# Editing an antibody Fv against ribonuclease P protein component 4

The target is ribonuclease P protein component 4 from unclassified Candidatus Micrarchaeota.

Target sequence: MNAEEIARERIRKLLQMAREVLGKDEKLSKRYVELAKRIAMRHRIKLGNKLFCKKCGTIFVQGKTLRVRVSNKIPVYVCLACGAARKVGARATFK

Starting Fv, numbered sequentially along each chain: VH: QITLKESGPTLVKPTQTLTLTCTVSGFSLTSYVVHWIRQPPGKALEWLGVIYRSGNTEYNAAFMSRLTITKDNSKNQVVLTMNNMDPVDTATYYCARESLSTSGFDYWGQGTLVTVSS VL: DIQMTQSPSSLSASVGDRVTITCKASQDVSKVLAWYQQKPGKAPKLLIYDATKRYTGVPDRFSGSGYGTDFTFTISSLQPEDIATYFCQQLNQIPLTFGQGTKLEIK

The two are predicted to dock like this:
């Protein structure tokens, strides 16, 4: 497994840990997101805007930290922690 | 002990502006979001809007033109302002807390009945 | 907007009976659905969140099931203090919307 594949797996694990701990320790959840962002930056991996709030670092979980509204037929992601809203593109960027 | 309490006028004339204050205790407005909801007599609850930890807001589009929600974190107060009141706006008004861990409104104020009539 | 429709609108049952109330969403709300109990003149109380999870302190005779558009709320053995109106709420999409309620009475 090359360095980029290892980094992607570490990012997936950290983001999953962020989701799992969210209801128990929000600060730790944000820490896991921040660590995942640092790994992604080091390895030039694009994460996109569908996984966590870029303004406050909150991991997105539909109905808990993420709600959707539709504005002029365009989906808008709303972070329920801070209220930051962003129109969402169709293309996923992280796999 | 976690509490929310709505206060303000109980009688408002048509066209006047309603201002209600939700005073919270036992939690910080920097850690939880607060919603406003109303219930017309004998009818279903209607969601009005939310103010987030940051002070950003989202409103129900049906009320957005005449609704403002603000807060003062240091005073533990969330304020609802609704312009151009009409008799159809007669309802019990609630503020409620949402927890990110439960995805529901876990604490509600007792509610205040606001009557809009001449 | 996502419309929430409850059935039945009212219900009469005896102490010890199993009571079932349904809630149907006009669009997929995933598991992001709550159930509330409201007694006359009082604010609602949260009973169930995430469609199936009991809120802290809620007796285990209260339960919820479902996913997507069809949801069920159950009281396994009705008690006298359960007289109230029950309603669902979807929290999946803005605006948040509530069911019209089911009034529960004891025979």
């Amino acid at each position: 497994m090359n360095a980029e594949e290892i980094a992607r797996e570490r990012i997936r694990k950290l983001l999953q840990m962020a989701r799992e701990v969210l209801g128990k320790d929000e600060k730790l959840s944000k820490r896991y997101v921040e660590l995942a962002k640092r790994i992604a930056m080091r390895h030039r991996i694009k994460l996109g805007n569908k996984l966590f709030c870029k303004k406050c670092g909150t991991i997105f979980v539909q109905g808990k930290t993420l709600r959707v509204r539709v504005s002029n037929k365009i989906p808008v992601y709303v972070c329920l922690a801070c209220g930051a809203a962003r129109k969402v593109g169709a293309r996923a960027t992280f796999k | 002990q976690i509490t929310l309490k709505e206060s303000g006028p109980t009688l408002v004339k048509p066209t006047q502006t309603l201002t209600l204050t939700c005073t919270v205790s036992g939690f910080s407005l920097t850690s939880y979001v607060v919603h406003w909801i109303r219930q017309p007599p004998g009818k279903a609850l209607e969601w009005l809007g939310v103010i987030y930890r940051s002070g950003n807001t989202e409103y129900n589009a049906a009320f957005m033109s005449r609704l403002t929600i603000t807060k003062d974190n240091s005073k533990n107060q969330v304020v609802l302002t609704m312009n151009n009141m009409d008799p159809v706006d007669t309802a019990t008004y609630y503020c409620a807390r949402e927890s990110l861990s439960t995805s529901g409104f876990d604490y509600w104020g007792q509610g205040t009945l606001v009557t809009v009539s001449s | 907007d996502i419309q929430m429709t409850q059935s039945p609108s009212s219900l009469s049952a005896s102490v010890g009976d199993r009571v079932t109330i349904t809630c149907k969403a006009s669009q997929d709300v995933s598991k992001v659905l709550a159930w509330y109990q409201q007694k006359p003149g009082k604010a609602p109380k949260l009973l169930i969140y995430d469609a199936t999870k009991r809120y802290t302190g809620v007796p285990d005779r209260f339960s919820g099931s479902g996913y997507g558009t069809d949801f069920t709320f159950t009281i396994s053995s009705l008690q006298p203090e359960d007289i109230a109106t029950y309603f669902c709420q979807q929290l999946n999409q803005i605006p948040l919307t509530f069911g019209q309620g089911t009034k529960l009475e004891i025979k």

None of these binders has been made or assayed, and all structures and binding effects are computed.

## 1. VL N92D and VL I94A

In CDR-L3, VL N92 hydrogen-bonds to target Q62, while VL I94 lies against target R67, R69 and V78 and pairs its backbone with that of V68. Predicted binding is greatly diminished by the two edits. The variant has no reliable pose, so contacts cannot explain the loss, and neither edit can be blamed individually.

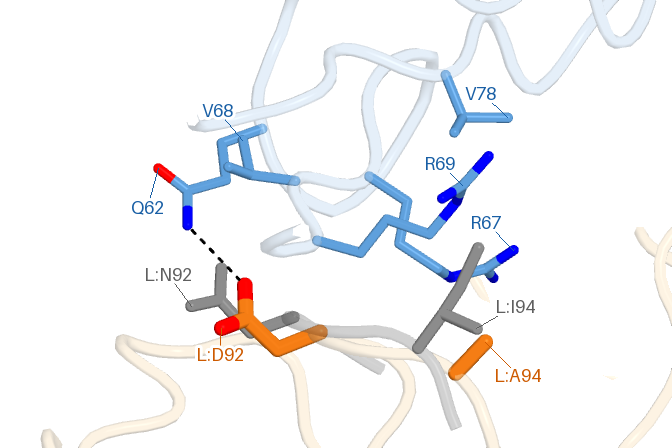
VL N92D and VL I94A with target Q62, R67, V68, R69 and V78, showing old side chains in gray, new ones in orange and target residues in blue. These views use one predicted model apiece and draw its polar contacts as dashes; the text counts only contacts that most of the models share.

## 2. VL L91T

VL L91 rests against target R67 and hydrogen-bonds to it through the backbone. With threonine, the Fv is predicted to bind much like the parent, the best design so far, which is retained. The hydrogen bond survives, the packing disappears, and VL V32 gains contact with target Q62. The leucine side chain therefore seems dispensable.

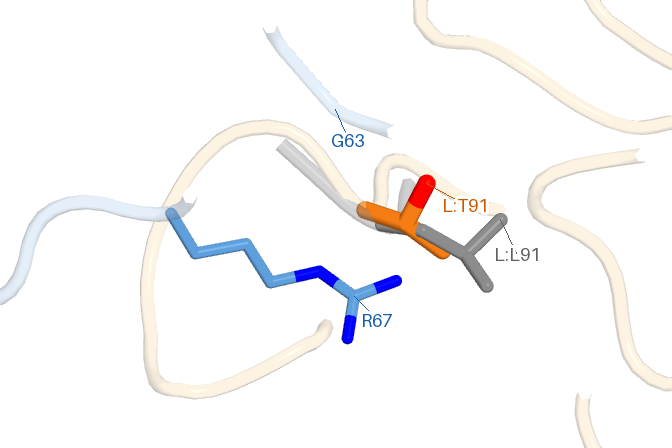
VL L91T with target G63 and R67.

## 3. VL D50Y

VL D50, in CDR-L2, forms a salt bridge with target K64. The computed effect of tyrosine is negligible, and the edit is not kept. VL Y50 hydrogen-bonds to the backbone of target Q62, which VL V32 now also touches. These contacts may offset the lost bridge, or the bridge may contribute little.

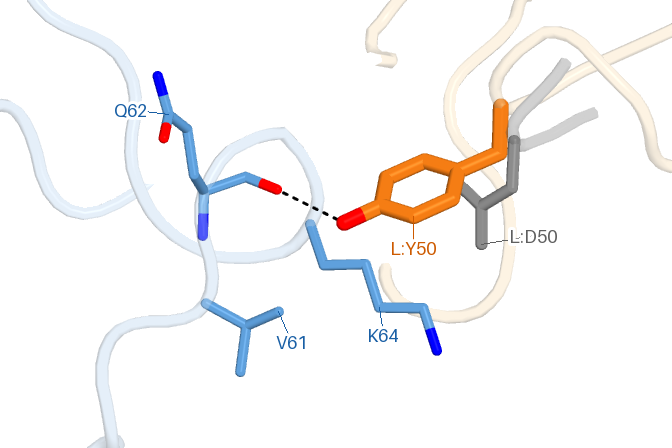
VL D50Y with target V61, Q62 and K64.

## 4. VH E58S and VL I94P

VH E58, in CDR-H2, forms a salt bridge with target R69 and touches V78, beside the stretch held by VL I94. Modelled association is strongly disfavored relative to the parent, and no dependable pose emerges. Serine removes a complementary charge, while proline constrains the loop and may disturb backbone pairing with target V68. Either could be responsible.

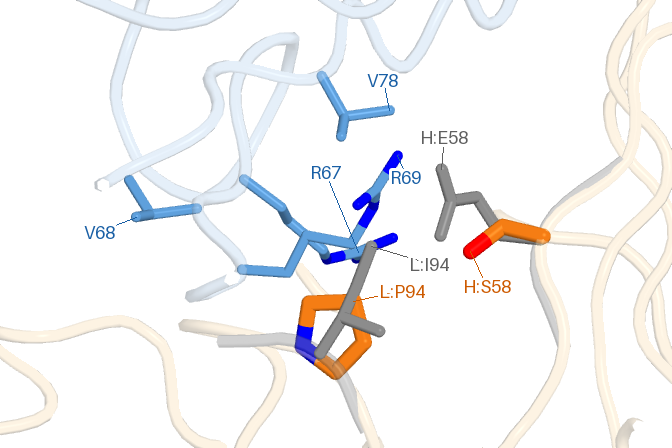
VL I94P and VH E58S, overlaid on the parent's pose, with target R67, V68, R69 and V78.

## 5. VH S101H and VL I94L

The backbone of VH S101, in CDR-H3, hydrogen-bonds to target K64, and VL I94 spans target R67, R69 and V78. Together the edits leave the predicted interaction essentially unchanged and are set aside. VH H101 instead touches target G23, while VH S103 gains a possibly compensating hydrogen bond to target K64. VL L94 keeps only its contact with target R67 and its backbone bond to V68.

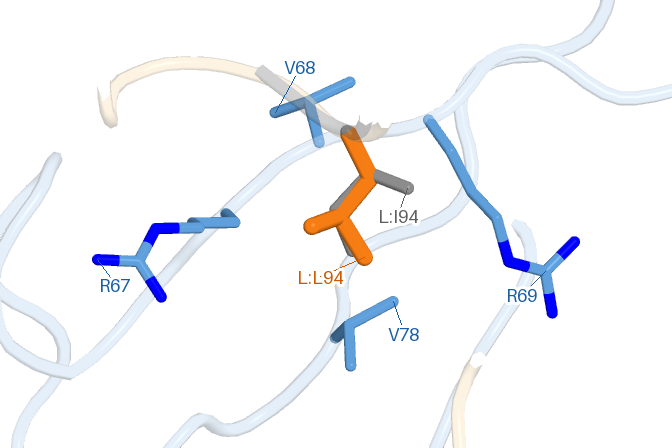
VL I94L with target R67, V68, R69 and V78.

## 6. VL I94L

Leucine now replaces VL I94, the neighbor of target R67, R69 and V78, as a single edit. Computed binding comes out about equal to that of the parent, which stands. Leucine reaches both arginines and preserves the backbone bond to target V68, but misses V78. Contact with V78 from this position appears unnecessary.

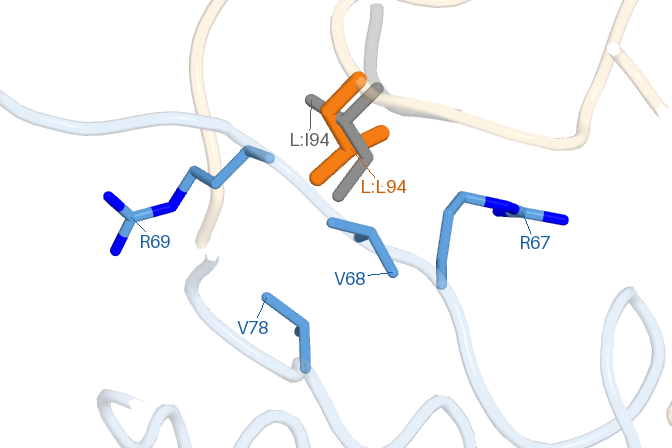
VL I94L beside target R67, V68, R69 and V78.

## 7. VH S99T and VL I94E

This step alters VH S99, a CDR-H3 residue with no persistent target contact, and VL I94, which adjoins target R67 and R69. Predicted binding is diminished by the pair. Glutamate would ordinarily complement arginines, but the pose is too uncertain to show whether it does, or which edit causes the loss.

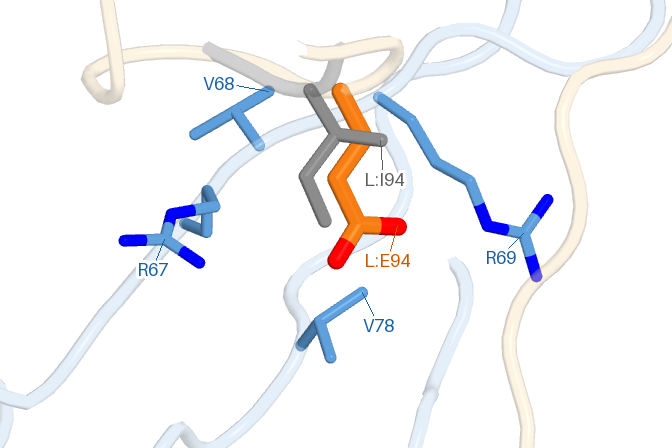
VL I94E with target R67, V68, R69 and V78.

## 8. VH Y52F and VL N92V

VH Y52, in CDR-H2, covers target V78, L80, C82 and G83, and VL N92 hydrogen-bonds to target Q62. The edited Fv is predicted to bind more tightly and becomes the parent.

VH F52 covers the same patch. VL V92 still touches target Q62, but exchanges its hydrogen bonds there for backbone pairing with V68. The largely nonpolar patch may prefer a ring without a hydroxyl, and β-branched valine may favor an extended backbone beside the target strand. The two contributions are not separated.

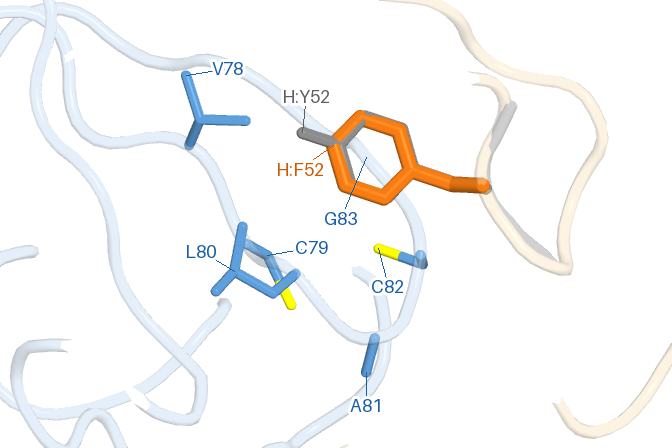
VH Y52F with target V78, C79, L80, A81, C82 and G83.

## 9. VH S101Q

VH S101 engages target K64 through its backbone. Glutamine is computed to be inconsequential, so serine stays. The new residue only grazes target G23 and K64, and the hydrogen bond is absent. Together with step 5, this suggests that the position contributes little.

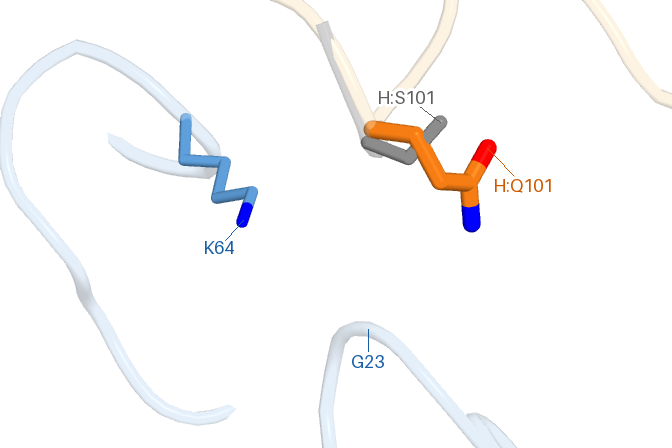
VH S101Q with target G23 and K64.

## 10. VH S54I and VL V32Y

VH S54, in CDR-H2, touches target C82 and hydrogen-bonds to its backbone. VL V32, in CDR-L1, meets target Q62 and G63. Predicted association of this variant is disfavored relative to the parent.

VH I54 keeps the contact but loses the hydrogen bond, while VL Y32 spreads across target V61 through K64. The missing hydroxyl may leave a target backbone group unsatisfied, or the tyrosine may crowd the loop despite its broader contact.

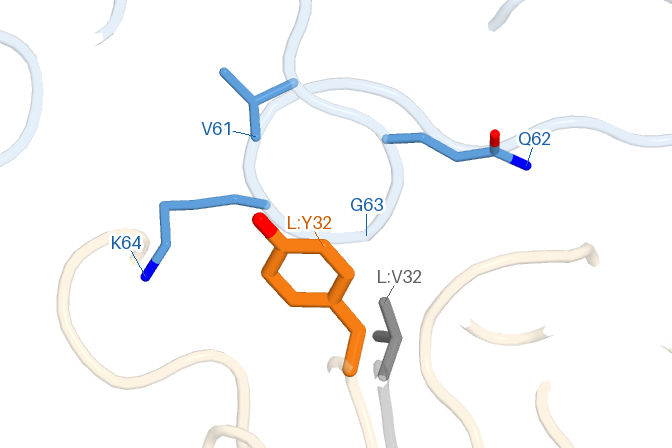
VL V32Y with target V61, Q62, G63 and K64.

## 11. VH S54T

VH S54, the hydrogen-bond partner of the target C82 backbone, becomes threonine. The edit strengthens the modelled interaction and is carried forward. The contacts are unchanged and do not themselves explain the gain. Unlike isoleucine, threonine retains a hydroxyl, and its added methyl may help orient that group or improve the local fit.

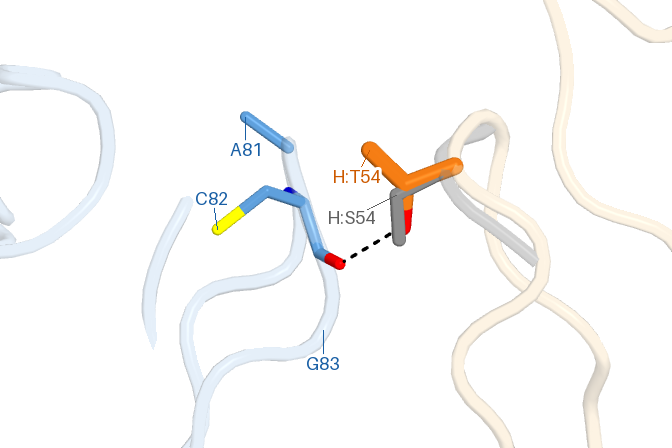
VH S54T with target A81, C82 and G83.

## 12. VL I94E

VL I94 still presents a nonpolar side chain to target R67, R69 and V78. With glutamate, predicted binding comes out stronger than for the parent, and the edit is adopted.

VL E94 lies along both arginines, keeps the backbone bond to target V68 and adds a salt bridge to R69. The bridge probably outweighs two lost contacts, its own with target V78 and that of the VL L91 side chain with target R67. The loss in step 7 may thus reflect VH S99T or the earlier parent.

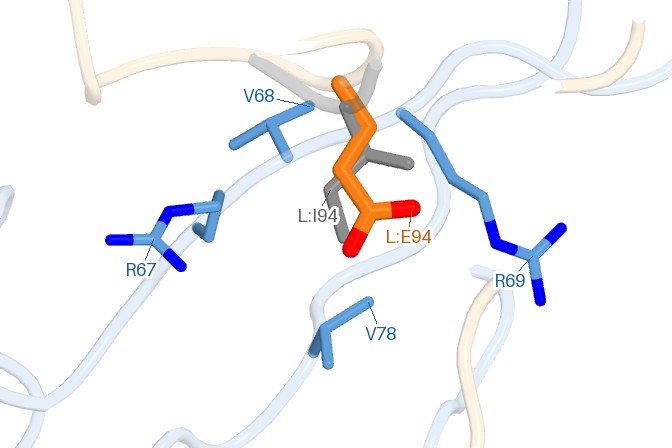
VL I94E beside target R67, V68, R69 and V78.

## 13. VH S103T

VH S103, in CDR-H3, hydrogen-bonds to the backbone of target G63. Expected binding is essentially unaffected by threonine, and the parent is retained. The bond persists and some packing against G63 is added, apparently too little to matter.

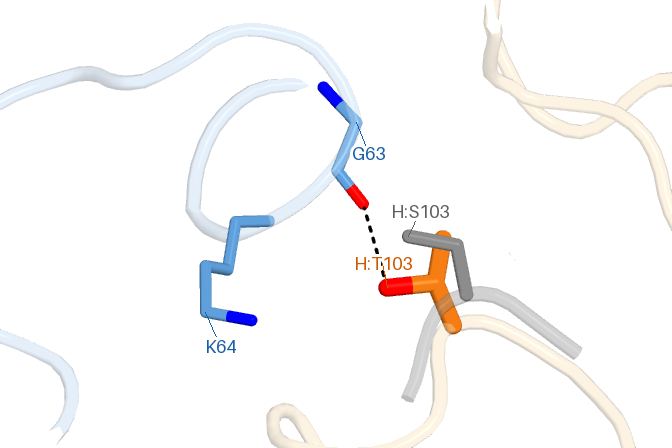
VH S103T with target G63 and K64.

## 14. VH T102V

Neighboring VH T102 only brushes target K64. The valine variant is predicted to bind much like the parent and is not kept. Valine makes no lasting target contact, consistent with a peripheral position whose hydroxyl is not needed.

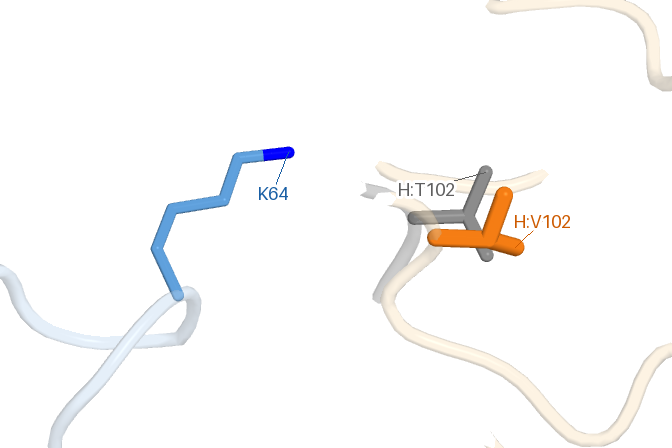
VH T102V with target K64.

## 15. VL E94D

VL E94 contacts target R67 and R69 and forms a salt bridge with the latter. Aspartate is computed to be severely detrimental, so glutamate stays. The packing and the backbone bond to target V68 remain, but the bridge is lost. Aspartate has the same charge but is one methylene shorter, which suggests that reach matters. Because uncharged isoleucine is tolerated in earlier parents, a poorly paired carboxylate may also carry its own penalty.

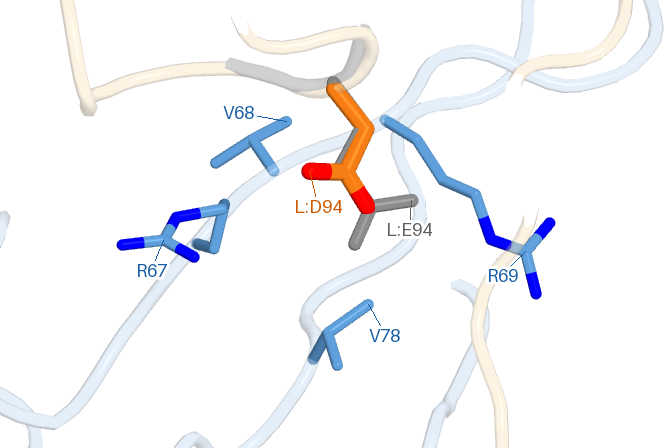
VL E94D with target R67, V68, R69 and V78.

## 16. VH F52Y and VL V92N

These edits reverse step 8, replacing VH F52 on the target patch around L80 and VL V92 beside target Q62 and V68. Predicted association is strongly disfavored relative to the parent.

VH Y52 covers the same residues, and VL N92 regains a hydrogen bond to target Q62 while keeping the backbone bond to V68. However, VL V32 loses target Q62, and VL E94 loses both its packing and its salt bridge with target R69. The reversal may shift the interface enough to break that bridge, which would also fit step 7.

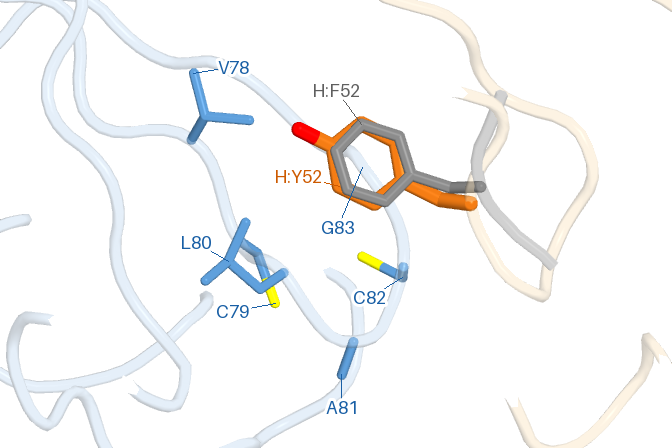
VH F52Y with target V78, C79, L80, A81, C82 and G83.

## Final design and target preferences

The best design comes from step 12 and carries VH Y52F, VH S54T, VL N92V and VL I94E. Its predicted binding is far better than that of the starting Fv, and its interface is modelled with confidence.

Final sequence: VH: QITLKESGPTLVKPTQTLTLTCTVSGFSLTSYVVHWIRQPPGKALEWLGVIFRTGNTEYNAAFMSRLTITKDNSKNQVVLTMNNMDPVDTATYYCARESLSTSGFDYWGQGTLVTVSS VL: DIQMTQSPSSLSASVGDRVTITCKASQDVSKVLAWYQQKPGKAPKLLIYDATKRYTGVPDRFSGSGYGTDFTFTISSLQPEDIATYFCQQLVQEPLTFGQGTKLEIK

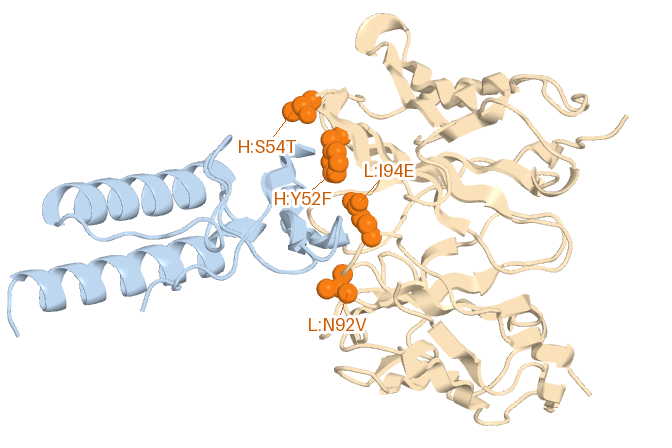
The final complex, with the target in pale blue, the Fv in pale orange and side chains that differ from the start as orange spheres.

Along the target's R67–R69 strand, the predictions favor backbone pairing and acidic side chains with enough reach. VH E98 pairs with target R67, VH E58 and VL E94 pair with target R69, and VL V92 and VL E94 bond to the backbone of target V68.

At target V78–G83, they favor an aromatic ring at VH 52 and a small hydroxyl-bearing residue, preferably threonine, at VH 54. VH F52 and VL V92 are best kept together, since the VL E94 bridge appears to depend on one or both.

VL 50, VL 91 and VH 101–103 tolerate the edits tried without predicted gain. The predictions argue against aspartate at VL 94 and, on the evidence of paired edits only, against alanine or proline there, or removing the VH E58 charge or the VH 54 hydroxyl.